Variants of an antibody Fv modelled against an InsJ-like helix-turn-helix protein

The target was the insertion element IS150 protein InsJ-like helix-turn-helix domain-containing protein from Bacillota: MKINRSALVQLAETRNWSIPELAKRLGVNYSYLYRIIQGEKQGGAKLWSGIYSLCKQEGLSIEDYIHMEDR

The starting Fv, with its heavy and light chains each numbered sequentially, was: VH: EVQLVQSGAEVKKPGSSVKVSCKASGGTFRKYVISWVRQAPGQGLEWMGGIILINGKTNYAQKFQGRVTITADESTSTAYMELSSLRSEDTAVYYCARSSKLFSDFLESWGQGTLVTVSS VL: NFMLTQPHSVSESPGKTVTISCTRSSGSIDDGIMYWYQQRPGSAPTTVIYRSDKRASGVPDRFSGSIDSSSNSASLTISGLKTEDEADYYCQSLDTSENSFVFGGGTKLTVL

The two are predicted to dock like this:
């Protein structure tokens, strides 16, 4: 599974959140999220869990943020 | 290219207020965050506060809470910092600096600075 | 809340290498991102290192940044020192608990 980085950035832009604010809402450290966004890291189960929780809370579709592609 | 042009130097008396302007060019004004940072003579950089331009939300360093007011006017692409109840310790160069709203954890570009001297 | 501590001054000869440290007082340095600014006398600061280890545009490749988790510190390293590198250098990170910028105290670099 791969994280859809552009969708995460688009969500933050739409909500007027900074990357640190998005990280807070995902329950991850913002330096870790920066590395995901910049393509330096792919993200794992901790980030998937945060995306799931945020999508549930905000009424978003998790399929928009997580792909079933190989890394 | 991004430019931040600040108002000129000021000499103030203790107990008065100063309002420094910061005119931005380049990019879409409301996509940014403007921070104010000061530097007393021979001293380091001290963040005072900032404003998120799209919604006008401000955040102030605890040290300046109650004395600093940061505002912006989108029609003139200008941010302002007003510091009240001036003391001699407020003598410093005051910088405005810009960051993107999305990547708002550092200061991308800086104004030239405005010297404010507080003397009796 | 945390502080960033830098040495007050460092000096070294032209052509040599200098390292300026920046130590975080509480919480892990890996929980933040470190930025480095250069300030020449009478001028505004400019970014030399962003995202802890990336050079800003136009910055010579003799400038580098790094993080040392075991000492809870960041470093700015300048190799092949030139007299034009004489400046004050500041580290900076975001304090997410206060949504505020924290600067180190600054380091005056002298090139002898």
């Amino acid at each position: 599974m791969k994280i859809n980085r552009s969708a995460l950035v688009q969500l933050a832009e739409t909500r007027n959140w900074s990357i640190p604010e998005l990280a807070k809402r995902l329950g991850v450290n913002y330096s870790y999220l920066y590395r995901i966004i910049q393509g330096e890291k792919q993200g794992g189960a901790k980030l998937w869990s945060g995306i799931y929780s945020l999508c549930k809370q905000e009424g978003l579709s998790i399929e928009d943020y997580i792909h079933m592609e190989d890394r | 290219e991004v430019q931040l042009v600040q108002s000129g130097a000021e000499v103030k008396k203790p107990g008065s207020s100063v309002k420094v302007s910061c005119k931005a060019s380049g990019g879409t004004f409301r996509k940014y965050v403007i921070s104010w940072v000061r530097q007393a003579p021979g001293q380091g950089l001290e963040w005072m506060g900032g404003i998120i331009l799209i919604n006008g939300k401000t955040n102030y360093a605890q040290k300046f809470q109650g004395r600093v007011t940061i505002t912006a006017d989108e029609s003139t692409s200008t941010a302002y910092m007003e510091l009240s109840s001036l003391r001699s310790e407020d003598t410093a160069v005051y910088y405005c600096a810009r960051s993107s709203k999305l990547f708002s954890d550092f200061l991308e570009s800086w104004g030239q600075g405005t010297l404010v001297t507080v003397s009796s | 809340n945390f502080m960033l501590t830098q040495p007050h001054s460092v000096s070294e000869s032209p052509g040599k290498t200098v390292t300026i440290s920046c130590t975080r007082s509480s919480g892990s340095i890996d929980d933040g991102i470190m930025y480095w600014y250069q300030q020449r006398p009478g001028s505004a600061p400019t970014t030399v290192i962003y995202r802890s280890d990336k050079r800003a545009s136009g910055v010579p490749d003799r400038f580098s940044g790094s993080i040392d988790s075991s000492s809870n510190s960041a470093s700015l390293t300048i190799s092949g020192l030139k007299t034009e590198d004489e400046a004050d250098y500041y580290c900076q990170s975001l304090d997410t608990s206060e949504n505020s910028f924290v600067f180190g105290g600054g380091t005056k670099l002298t090139v002898l």

All structures and binding outcomes described here were predicted by computer, and none was measured.

The first mutant carried light G32L, in CDR-L1, and was predicted to strengthen binding over the starting design. The glycine had only grazed target Y30 and S31, and the leucine did the same while also brushing target R35. Elsewhere, light S93 gained a hydrogen bond to target Y30, heavy D105 moved from that tyrosine to target Y34, and light R51 left target Q38. Since the leucine itself touched so little, it may have helped by shaping the loop, which a glycine would leave more flexible. This mutant became the parent, the running best against which later swaps were judged.

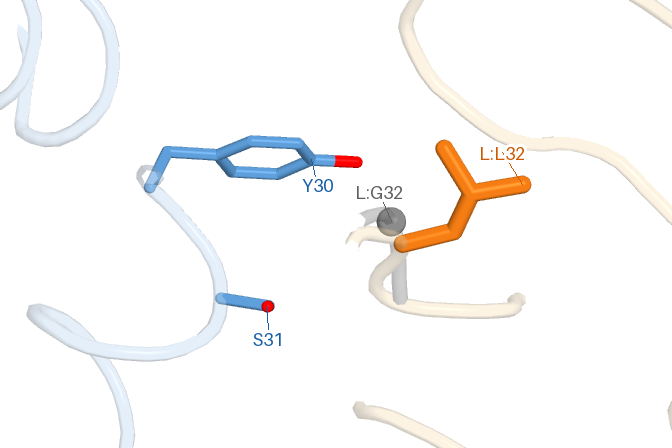
Light G32L beside target Y30 and S31, with the old side chain in gray, the new one in orange and target residues in blue. Here and below, any dashes link polar atoms that lie close in one sampled model; a bond that most other predictions lack is treated as absent in the text.

Light M34I, also in CDR-L1, was predicted to be harmless, with no clear gain. Neither methionine nor isoleucine made lasting contact with the target, so exchanging one hydrophobic side chain for the other probably mattered little to the interface. The parent kept its methionine.

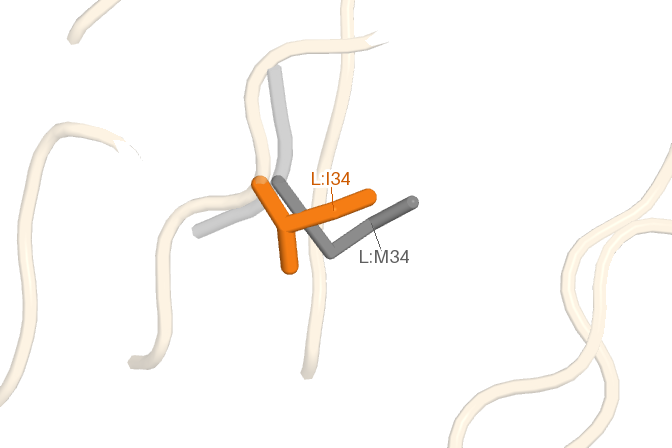
Light M34I, with no target residue near enough to be drawn.

Heavy D105Y, in CDR-H3, was predicted to weaken binding severely. In the parent, the aspartate lay against target Y34 and formed a hydrogen bond with it. The mutant could not be placed reliably on the target, so its contacts were unknown. A bulky neutral ring may have been unable to fit where the short carboxylate had met the target tyrosine. The swap was dropped.

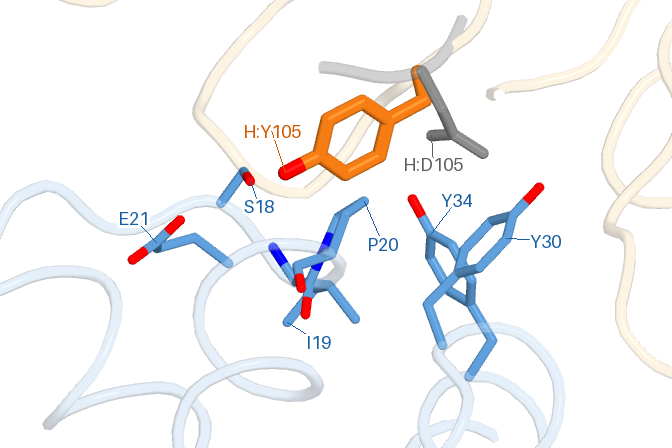
Heavy D105Y laid onto the parent's pose, with target S18, I19, P20, E21, Y30 and Y34.

In CDR-L3, light S93P was computed to be highly unfavorable. The serine had been hydrogen-bonded to target Y30, and the mutant gave no trustworthy structure of the complex for comparison. Proline lacks both a hydroxyl and a backbone amide hydrogen, and it restricts the backbone, so it may have distorted the loop as well as removing the bond. Serine was retained.

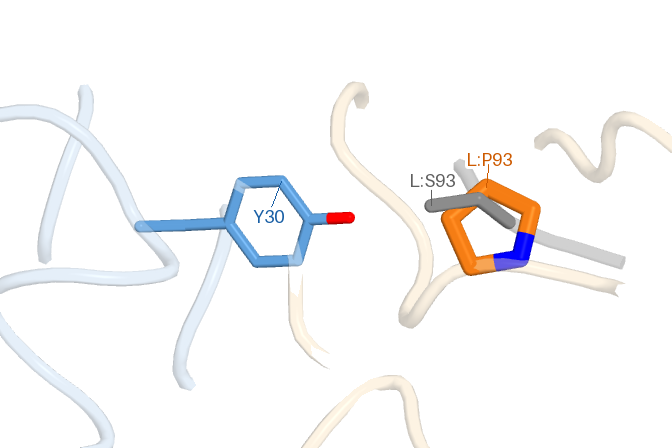
Light S93P superimposed on the parent's pose, next to target Y30.

The mutant with light D31T, in CDR-L1, was predicted to diminish binding greatly. The aspartate had rested against target N29 and made a backbone hydrogen bond to target S31. Threonine still touched target N29, but its backbone hydrogen bond now went to that residue too. The loss of negative charge, or branching close to the backbone, could have changed how the loop met the target, although the contacts alone did not account for so large a penalty. The parent was unchanged.

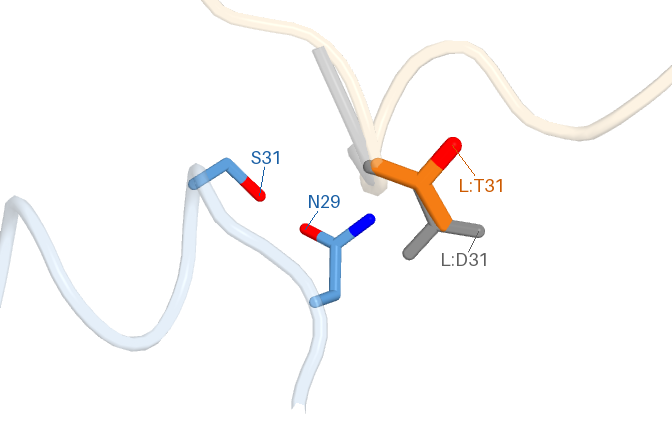
Light D31T with target N29 and S31.

Heavy S104I, in CDR-H3, was computed to be neutral. The serine's hydrogen bond to target S18 gave way to isoleucine contacts with target S18 and P20, while heavy K101 no longer rested against target N16. The added nonpolar contact seemed roughly to offset what was lost, and the swap was not carried forward.

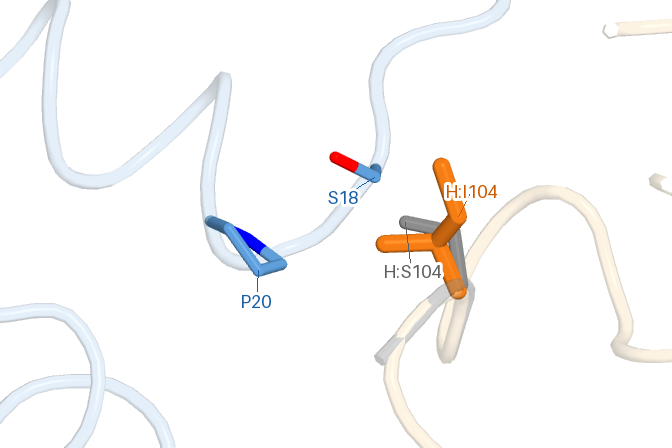
Heavy S104I with target S18 and P20.

Light L32N was predicted to leave binding about where it was. Whereas leucine had skimmed target Y30, S31 and R35, asparagine settled against Y30. Heavy D105 regained contact with target Y30, light D31 its hydrogen bond to target N29, and light R51 its contact with target Q38, while the bond from light S93 to target Y30 disappeared. Light position 32 therefore did not appear to need a hydrophobic residue, and the light S93 bond seemed replaceable by other contacts. Leucine stayed in the parent.

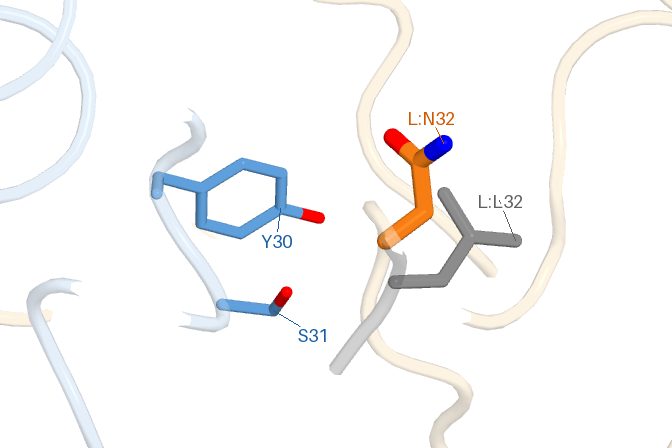
Light L32N beside target Y30 and S31.

Light L94A, in CDR-L3, was predicted to be very harmful. Leucine had lain against target P20, but alanine did not reach it and made only glancing contact with target Y30. The backbone hydrogen bond from light D31 to target S31 was also lost. An exposed proline ring offers a nonpolar surface, and a lone methyl group was probably too short to cover it. The swap was discarded.

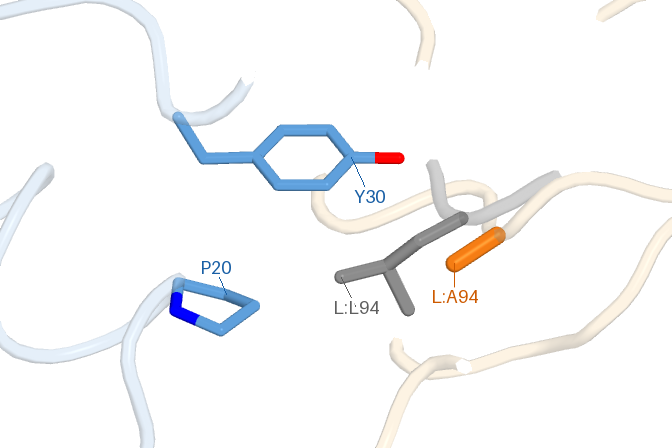
Light L94A with target P20 and Y30.

Heavy L102V, in CDR-H3, was computed to be unfavorable. Like leucine, valine contacted target E13 and I19 and formed a main-chain hydrogen bond with the backbone of I19, and it also touched target A12. No lost contact explained the result. The shorter, beta-branched side chain may simply have filled the space between these helical residues less well. The parent kept leucine.

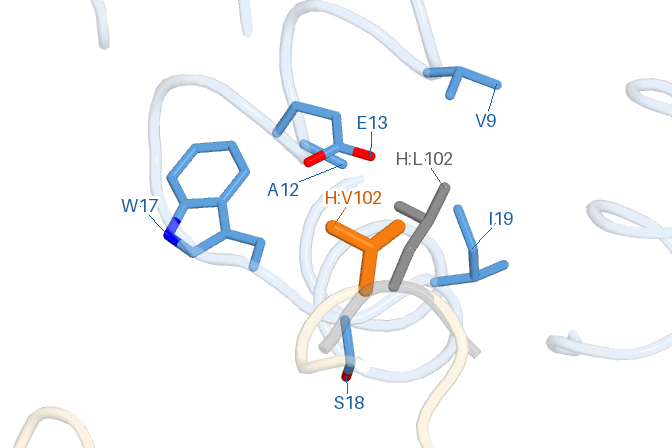
Heavy L102V among target V9, A12, E13, W17, S18 and I19.

At the neighboring position, heavy F103Y was predicted to boost binding. Both rings sat against target I19 and Y34, and the added hydroxyl made no hydrogen bond to the target. The only other change brought light D53 near target E40, a pairing of like charges that would not be expected to help. The contacts thus left the gain unexplained, though a polar ring tip might suit a partly exposed site. This mutant became the parent, carrying both light G32L and heavy F103Y.

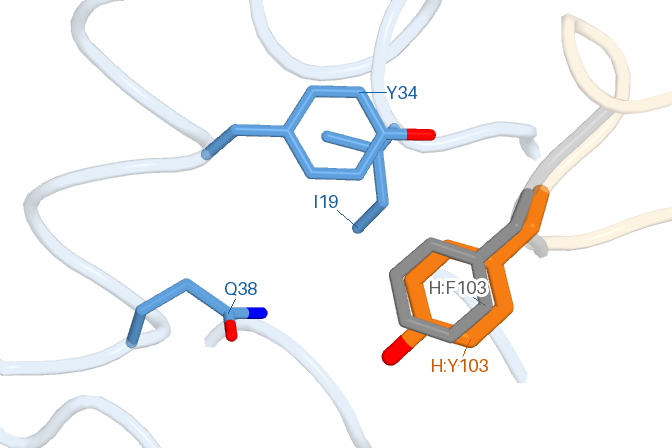
Heavy F103Y with target I19, Y34 and Q38.

On the new parent, light L32K was predicted to weaken binding markedly. Lysine kept the leucine's faint contact with target Y30 and S31 but not with target R35. Light D31 gained a hydrogen bond to target N29, light R51 met target Q38, light D53 moved away from target E40, and light S93 lost its bond to target Y30. Much the same rearrangement had accompanied asparagine at no cost, which pointed to the lysine itself, perhaps through repulsion from target R35. The swap was not kept.

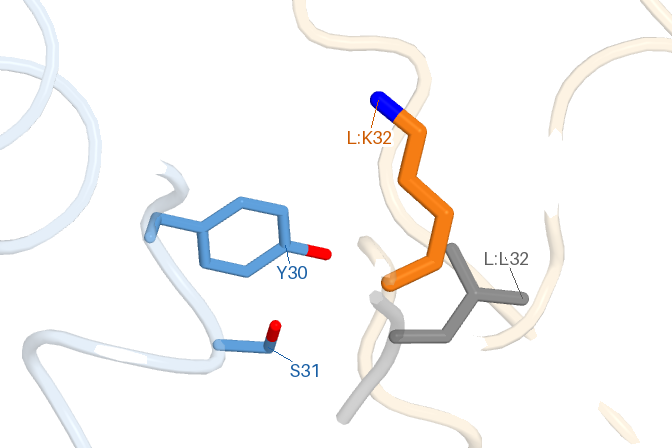
Light L32K beside target Y30 and S31.

Heavy K101F, in CDR-H3, was predicted to be harmful. The lysine had lain along target N16 and donated a hydrogen bond to its backbone. Phenylalanine gave up that bond and contacted target N16 and W17, while heavy D105 picked up contact with target Y30. The broader contact did not make a better design, possibly because a rigid ring fitted poorly against this target loop. The parent stayed as it was.

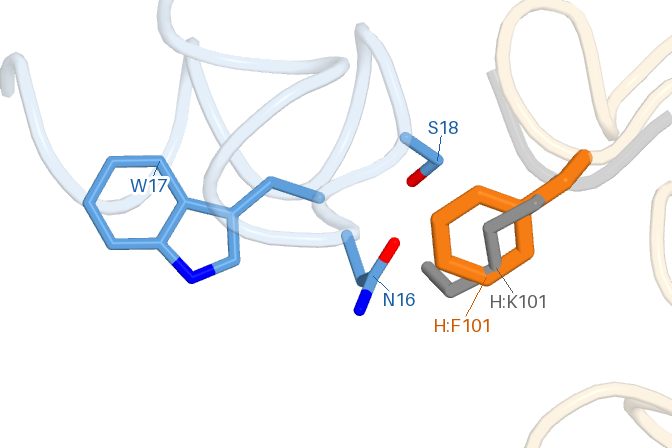
Heavy K101F with target N16, W17 and S18.

Light I33L, in CDR-L1, was predicted to diminish binding. Leucine reproduced the isoleucine's backbone hydrogen bond to target Y30 and its contacts with target Y30, S31 and Y34. However, heavy D105 lost both its hydrogen bond and its packing with target Y34, and light D53 drew away from target E40. Because both antibody chains met target Y34, the altered branching on the light side may have disturbed the fit on the heavy side. Isoleucine was retained.

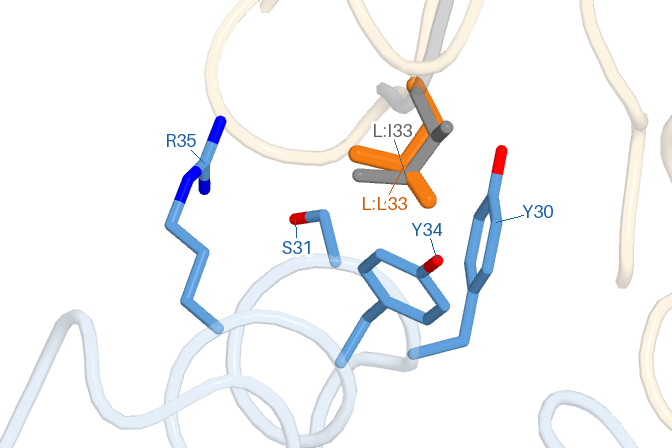
Light I33L with target Y30, S31, Y34 and R35.

Heavy L102V, made this time on the parent containing heavy Y103, was computed to be strongly unfavorable. Valine again preserved the contacts with target E13 and I19 and the main-chain hydrogen bond to I19, though without reaching target A12. The contacts offered no clear cause, but a loss on both parents suggested that the length and shape of leucine mattered here. The swap was again dropped.

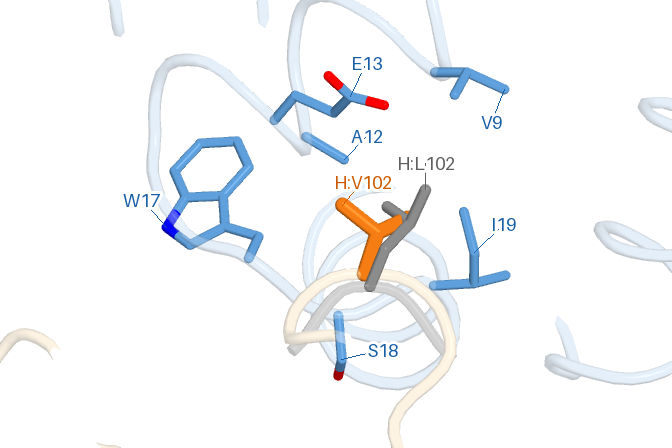
Heavy L102V shown with target V9, A12, E13, W17, S18 and I19.

Heavy K101V was predicted to be helpful. Valine stayed against target N16 without the lysine's hydrogen bond to its backbone, and light D31 lost its backbone hydrogen bond to target S31. Neither bond therefore seemed essential, which made their loss a doubtful explanation for the earlier penalties. The contacts did not show why valine did better, but a compact, beta-branched residue may have steadied CDR-H3 while avoiding the bulk of phenylalanine. The swap was carried forward.

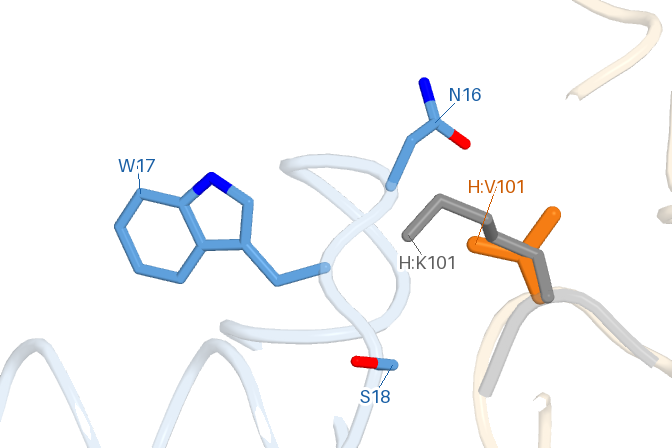
Heavy K101V with target N16, W17 and S18.

The best design overall combined light G32L, heavy F103Y and heavy K101V. Its interface was modelled with confidence, and it was predicted to bind far better than the starting design.

Its sequence was: VH: EVQLVQSGAEVKKPGSSVKVSCKASGGTFRKYVISWVRQAPGQGLEWMGGIILINGKTNYAQKFQGRVTITADESTSTAYMELSSLRSEDTAVYYCARSSVLYSDFLESWGQGTLVTVSS VL: NFMLTQPHSVSESPGKTVTISCTRSSGSIDDLIMYWYQQRPGSAPTTVIYRSDKRASGVPDRFSGSIDSSSNSASLTISGLKTEDEADYYCQSLDTSENSFVFGGGTKLTVL

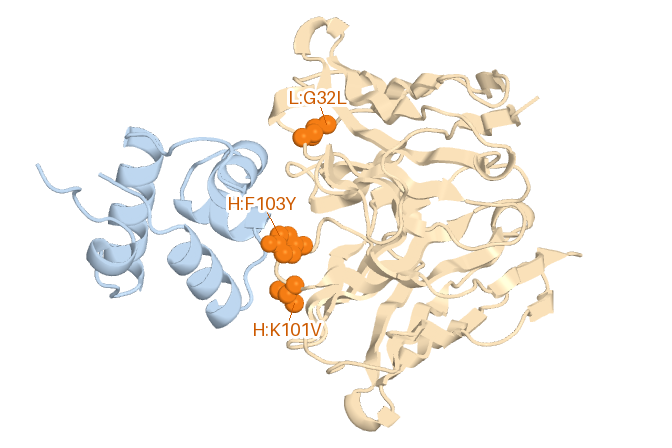
The whole final complex, with the target in pale blue, the binder in pale orange and the side chains of light L32, heavy V101 and heavy Y103 as orange spheres.

Taken together, the predictions favored a binder that covered target I19, P20, Y30 and Y34 with closely fitting side chains. In CDR-H3, they favored leucine at heavy 102, against target E13 and I19 and paired with the I19 backbone, and tyrosine over phenylalanine at heavy 103, against target I19 and Y34. They also favored a compact valine at heavy 101 beside target N16, and a small hydrogen-bonding aspartate at heavy 105 for target Y34. On the light chain, the preferred residues were aspartate at 31 by target N29, isoleucine at 33 across target Y30, S31 and Y34, serine at 93 near target Y30, and a leucine at 94 long enough to reach target P20. Light 32 did best with an uncharged, medium-sized side chain, either leucine or asparagine, while heavy 104 and light 34 tolerated isoleucine without benefit. The predictions disfavored aromatic bulk at heavy 101 or 105, positive charge at light 32, proline at light 93 and truncation of light 94. Even modest swaps that kept most of their contacts, namely valine at heavy 102, threonine at light 31 and leucine at light 33, were predicted to weaken binding.